# Fitting a nanobody to a putative competence-damage inducible protein

A surface that mixes exposed hydrophobic side chains with charged ones poses an awkward chemical problem. A binder gains by covering the phenylalanines and leucines, but in doing so it can strip water from nearby arginines, lysines and glutamates, which then need polar partners. The target here, a putative competence-damage inducible protein from the Asgard group, presented such a surface across strand, helix and loops.

Target sequence, possibly one domain of the protein: MKDNKRVASILLEKNWTVSTAESCTGGLLAHTITNASGSSNYFSNGYITYSDEAKMQELNIPKDAIEEFSSYSGKVAELMAEEVRKKSHSTFGIATTGIAPPGDSSSSFPTGTIFIGISTANKLEHFEFFLRNKSRKRFKRKVVKLALNLLREIVTEQMSKKT

Starting nanobody (VHH): EVQLLESGGGLVQPGGSLRLSCAASGRTDNILSMAWFRQAPGKERELVSEINFIGVTDYADSVKGRFTISRDNSKNTLYLQMNSLKPEDTAVYYCNALARPGSGIYEYWGQGTLVTVSS

All structures and effects were computed rather than measured, each effect coming from a comparison of predicted interfaces. Residues are numbered sequentially along each chain, without an antibody numbering scheme.

In the starting design, binder residues N52, F53, I54 and V56 of CDR2 covered a patch around target F129 and L146. Binder S33, E50 and N96 made polar contacts with target R132, while R100 in CDR3 paired with target E128. Each variant was made from the running best, initially this design, and compared with it.

## D58->Y

The change D58->Y was predicted to diminish binding. In CDR2, D58 had formed salt bridges with target K134, R138 and K142, whereas the tyrosine variant could not be placed reliably on the target. A neutral ring was probably a poor substitute for a carboxylate among these positive charges.

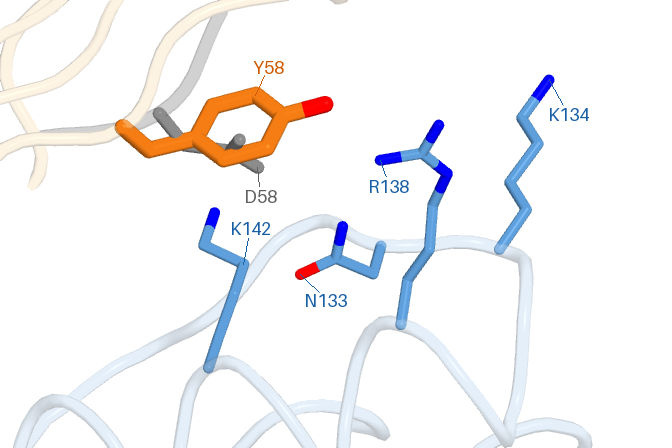
D58->Y, with the old side chain in gray, the new one in orange and target N133, K134, R138 and K142 in blue. These views use one predicted model apiece and draw its polar contacts as dashes; the description keeps to bonds found in a majority of the models.

## A35->Y

With A35->Y, the modelled interaction got weaker. This CDR1 alanine had only grazed target R132, and the variant had no dependable binding geometry. The much larger tyrosine may have crowded the space that received the arginine.

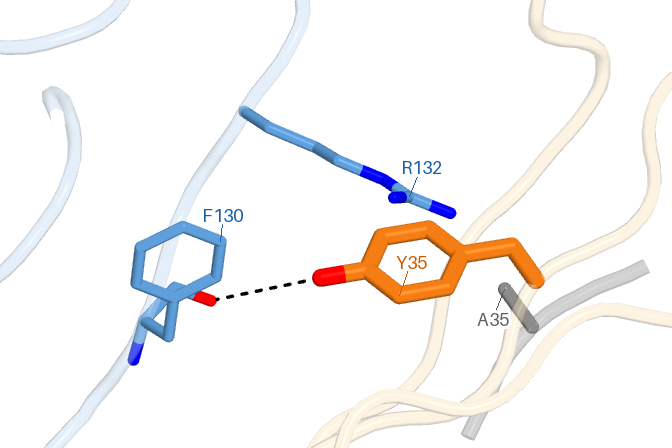
A35->Y beside target F130 and R132.

## E50->Y and I54->Y

Combining E50->Y and I54->Y in CDR2 sent computed binding down. E50 had made salt bridges with target R132 and K134, and I54 had rested against target F129, N149 and L150. The variant's placement was uncertain. Lost charge pairing or excess bulk could have been responsible, and the starting design remained the running best.

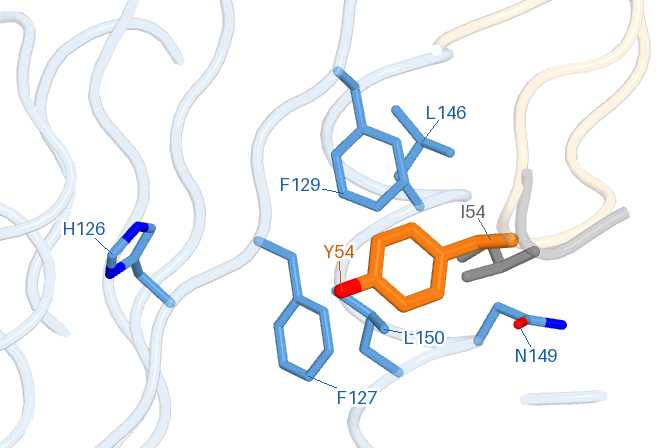
I54->Y near target F127, F129, L146 and L150, with the variant laid onto the earlier design's pose.

## A99->K

The change A99->K was predicted to boost binding. Neither side chain at this CDR3 position kept a consistent contact with the target. Elsewhere, binder E107 gained a salt bridge to target R132, while binder E50 lost its bridge to target K134. The benefit may have been indirect, but this exchange did not clearly explain it. K99 was carried forward.

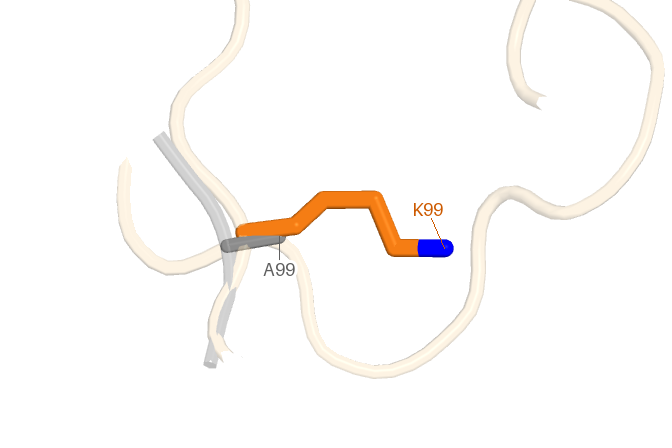
A99->K, with no target residue near enough to be drawn.

## N52->K, L98->S and E107->W

Together, N52->K, L98->S and E107->W were predicted to be severely damaging. In CDR2, N52 had touched target F129. In CDR3, L98 had lain against target F130 and R132, and E107 had paired with that arginine. No convincing complex emerged for the variant. It removed hydrophobic surface and made the binder more positive near a basic site, but the blame could not be assigned to any one change.

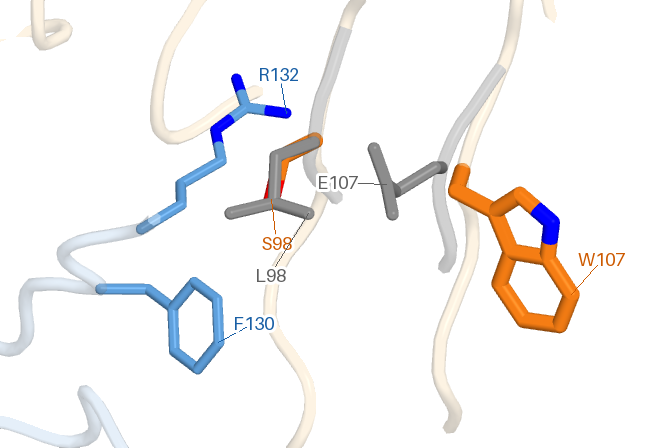
E107->W and L98->S near target F130 and R132, with the variant superimposed on the earlier design's pose.

## N52->D

With N52->D, computed binding went up. Aspartate lay against target F129 just as asparagine had, and binder I54 gained contact with target L146. Aspartate adds negative charge with little difference in shape, which plausibly suited the neighbourhood of target K142, although no salt bridge appeared there. Binder E107 lost its bridge to target R132, suggesting that this pairing was dispensable. D52 joined the running best.

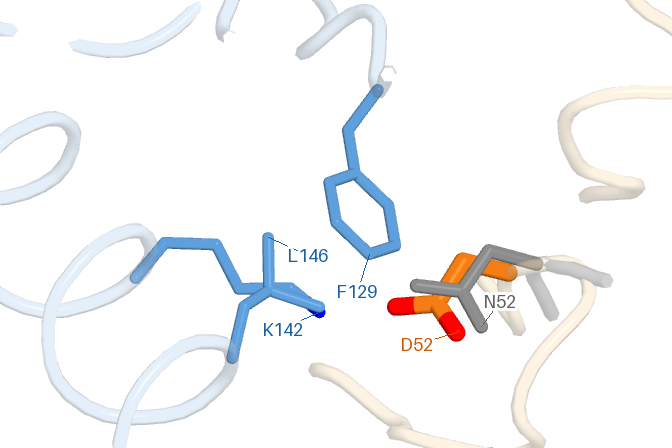
N52->D with target F129, K142 and L146.

## I54->V

Shortening a CDR2 side chain through I54->V made the modelled interaction weaker. Isoleucine had reached target F129, L146 and L150, but valine retained only F129. A new contact between binder V56 and target K142 did not make up the difference. Isoleucine's extra carbon apparently let it span the hydrophobic patch from strand to helix, and I54 stayed.

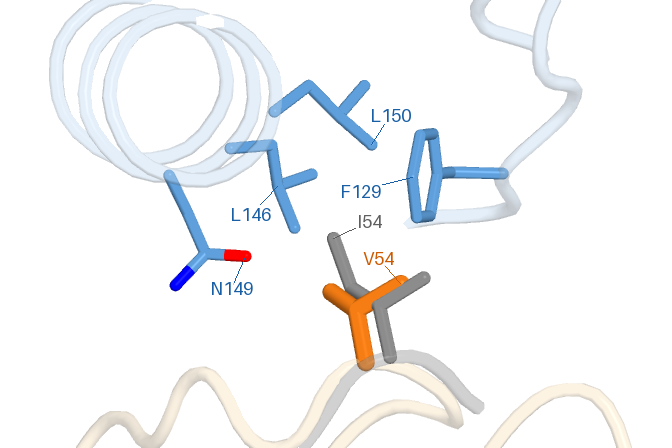
I54->V facing target F129, L146, N149 and L150.

## F53->T and G104->P

The pair F53->T and G104->P was predicted to be advantageous. In CDR2, F53 had leaned on target F129, whereas threonine only brushed E128 and F129. Position 104 in CDR3 made no lasting contact before or after. Binder L32 gained contacts with target E128 and F130, and binder P101 with target P110, while binder L47 and I105 lost theirs with target R132 and F130, respectively.

Removing the ring may have let neighbouring loops settle, or proline may have stiffened CDR3. Their contributions could not be separated, and both changes were kept.

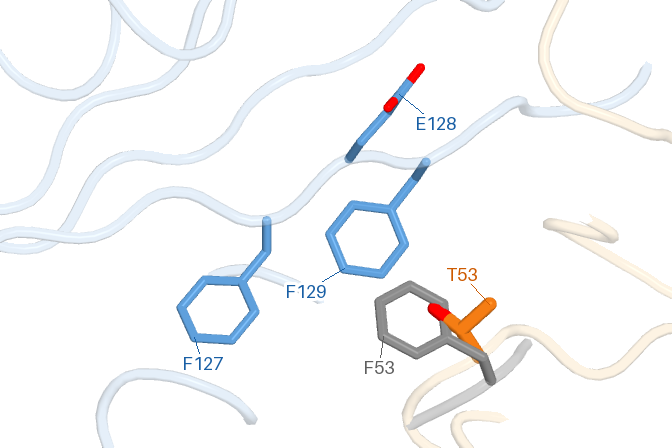
F53->T next to target F127, E128 and F129.

## K99->D and R100->K

After K99->D and R100->K in CDR3, computed binding went down. K99's marginal contact with target F130 disappeared, but K100 preserved the salt bridge to target E128. Binder L32 lost target F130, and binder P101 lost target P110 and F130, although binder I105 regained F130. The cost may therefore have come from disturbed packing nearby. Neither change was retained.

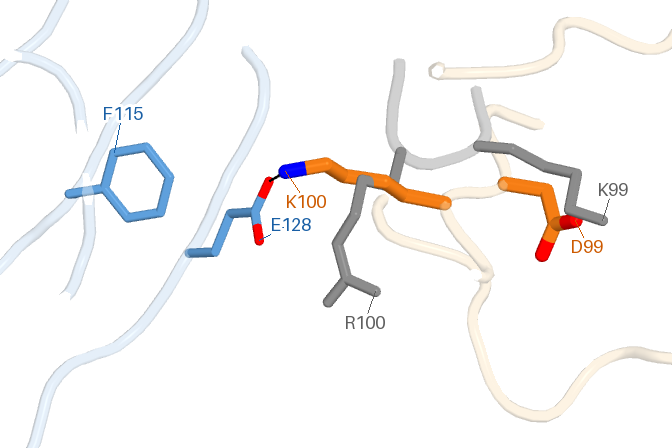
R100->K and K99->D with target F115 and E128.

## D52->R, I54->L and R100->K

The variant carrying D52->R, I54->L and R100->K had a much weaker modelled interaction. D52 and I54 had covered the patch around target F129, and R100 had paired with target E128. The new complex was too uncertain for its contacts to be read. Charge reversal at binder position 52 was a reasonable suspect, consistent with the earlier aspartate and lysine variants, but no positive residue was tested there alone.

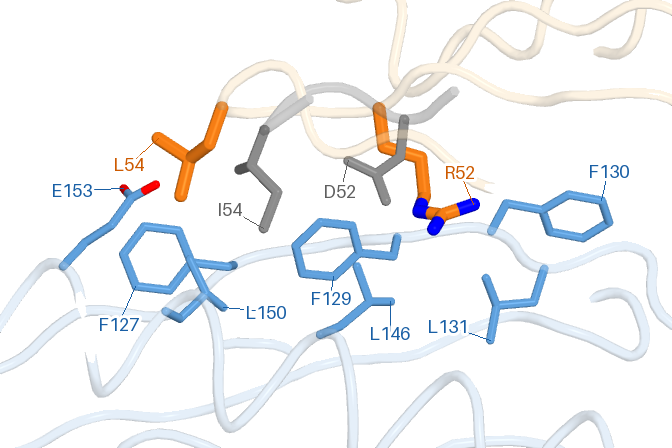
I54->L and D52->R near target F127, F129, L146 and L150.

## L32->I

The change L32->I in CDR1 was predicted to diminish binding sharply. Leucine had contacted target E128 and F130, while isoleucine contacted F129 and F130. The side chains are isomers, but isoleucine branches closer to the backbone, which may have spoiled the fit along the target strand. The modest shift in contacts did not fully explain so large an effect.

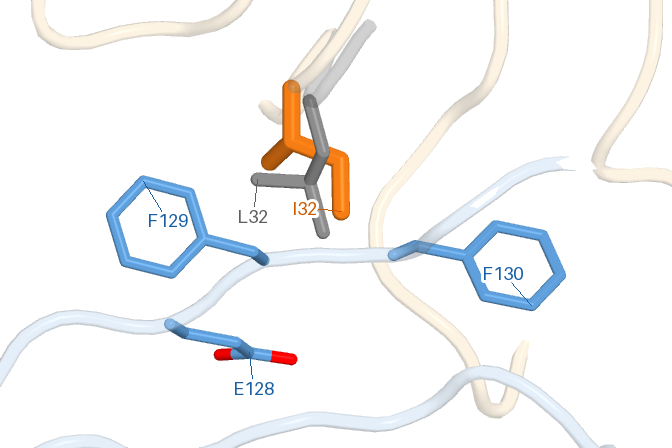
L32->I along target E128, F129 and F130.

## A35->E, I54->Y and V56->Y

With A35->E, I54->Y and V56->Y, computed binding fell steeply. In the running best, A35 sat against target R132, I54 against F129, L146 and L150, and V56 against K145, L146 and N149. The variant found no trustworthy orientation. Although glutamate could in principle pair with arginine, every change added bulk at an occupied part of the interface, so crowding was a plausible cause.

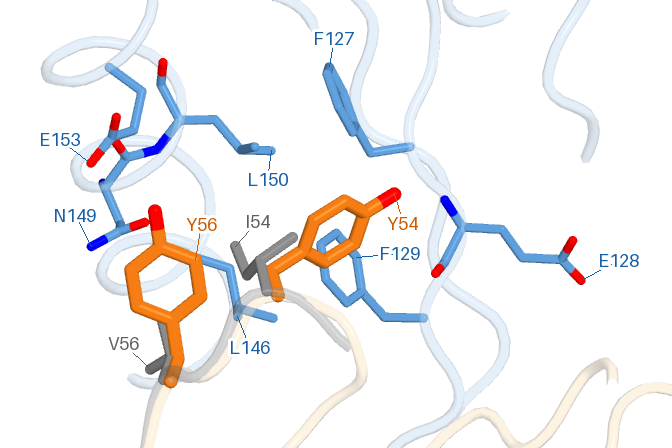
I54->Y and V56->Y near target F129, L146, N149 and L150, with the variant overlaid on the earlier design's pose.

## N96->S

On its own, N96->S was predicted to be highly damaging. This CDR3 asparagine had hydrogen-bonded to target R132, and with serine the binder could not be positioned with confidence. Serine can also form hydrogen bonds, but it was probably too short to reproduce this one.

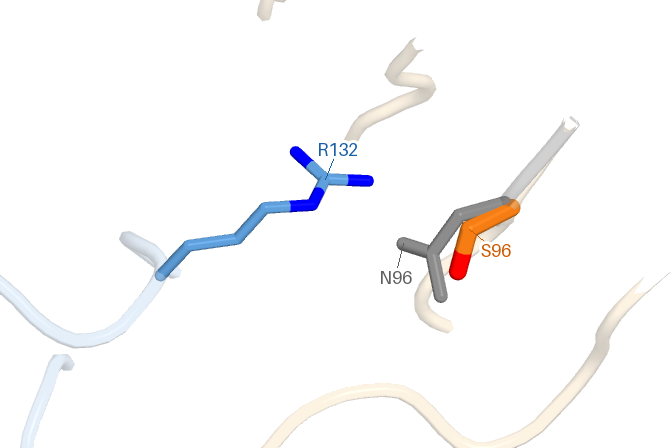
N96->S beside target R132, with the variant laid onto the earlier design's pose.

## G55->N, P101->V and S103->Y

With G55->N, P101->V and S103->Y, the modelled interaction got stronger. Position 55 in CDR2 had no persistent contact in either form. In CDR3, V101 gave up proline's contacts with target P110 and F130, while Y103 reached target S108 and F109, which serine had not engaged. Binder I105 replaced Y106 against target F130, and binder A35 and F37 ceased to press on target R132.

The new aromatic contact offered an attractive explanation, although no variant isolated it. All three changes entered the running best.

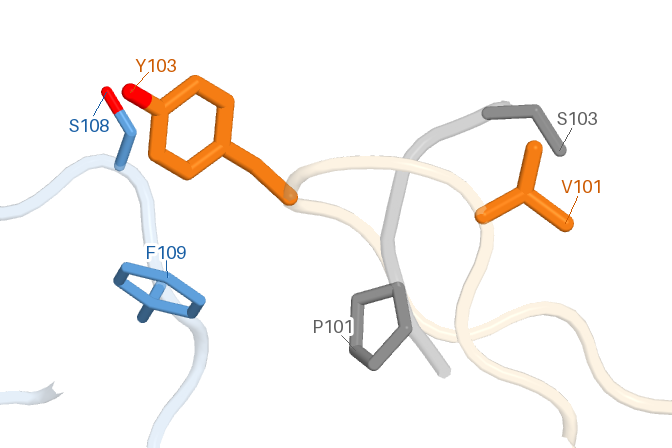
P101->V and S103->Y near target S108 and F109, with the old binder laid onto the new pose.

## L32->I, T53->L and Y103->P

Combining L32->I, T53->L and Y103->P made computed binding drop greatly. I32 only skimmed target E128 and F130, where leucine had fitted closely, and position 53 remained peripheral. P103 still contacted target S108 and F109. Binder A35 and F37 regained target R132, and binder D61 formed a salt bridge to target R138, without rescuing the variant. L32->I was a likely contributor, given its earlier effect alone.

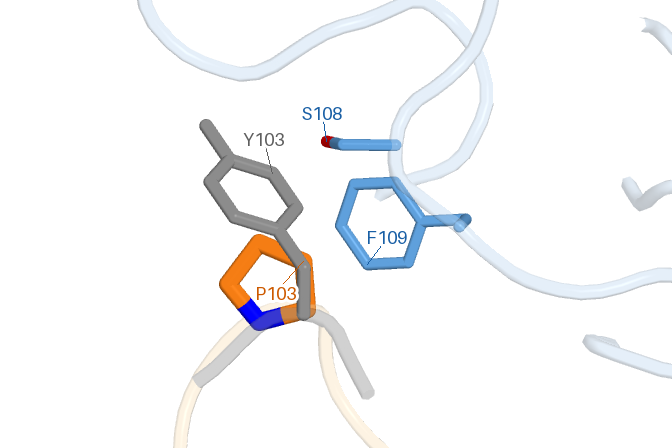
Y103->P against target S108 and F109.

## E107->M

The change E107->M in CDR3 left the modelled interaction far weaker, and it was not kept. Both glutamate and methionine made only glancing contact with target R132, so the contacts did not explain the result. Losing negative charge near a basic surface may have mattered even without a salt bridge.

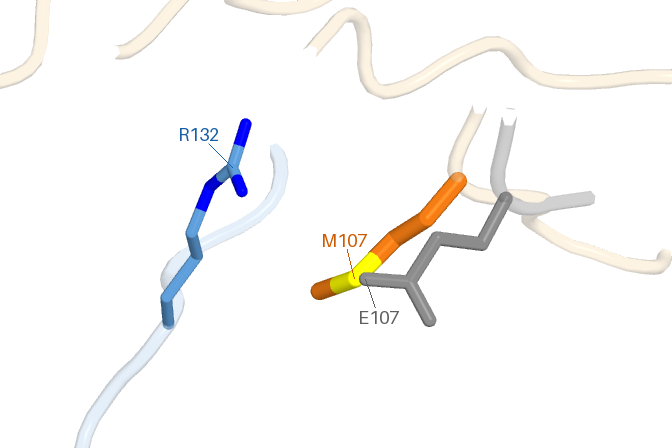
E107->M near target R132.

## The resulting design

The overall best carried N52->D, F53->T, G55->N, A99->K, P101->V, S103->Y and G104->P. Its modelled interaction was far stronger than that of the starting design, and its interface was predicted with confidence.

Final sequence: EVQLLESGGGLVQPGGSLRLSCAASGRTDNILSMAWFRQAPGKERELVSEIDTINVTDYADSVKGRFTISRDNSKNTLYLQMNSLKPEDTAVYYCNALKRVGYPIYEYWGQGTLVTVSS

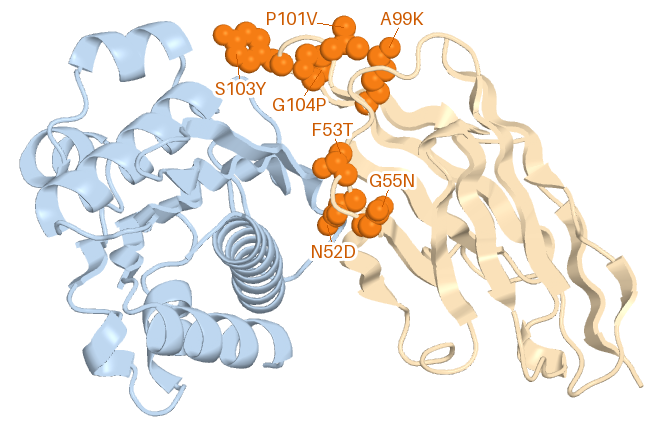
The whole final complex, with the target in pale blue, the binder in pale orange and side chains that differ from the start as orange spheres.

## What this target wants from a binder

The predictions favored polar and acidic partners for the target's basic loop. Binder S33 and N96 hydrogen-bonded to target R132, binder E50 paired with target R132 and K134, and binder D58 paired with target K134. Acidic side chains were also preferred at binder positions 52 and 107, even without salt bridges. That preference was local, since lysine improved on alanine at position 99.

On the hydrophobic surfaces, the predictions favored particular shapes. Binder I54 spanned target F129, L146 and L150, with V56 beside it on the helix. Binder L32, L98 and I105 covered target F130. Binder R100 paired with target E128, and Y103 extended the interface to target S108 and F109, although their individual values remained untested.

The predictions argued against bulk at binder position 35, shorter side chains at 54 and 96, isoleucine at 32, and removal of the acids at 58 and 107. Positive charge at 52 and tyrosine at 50, 54 or 56 also looked unfavorable, though that evidence came only from combined changes.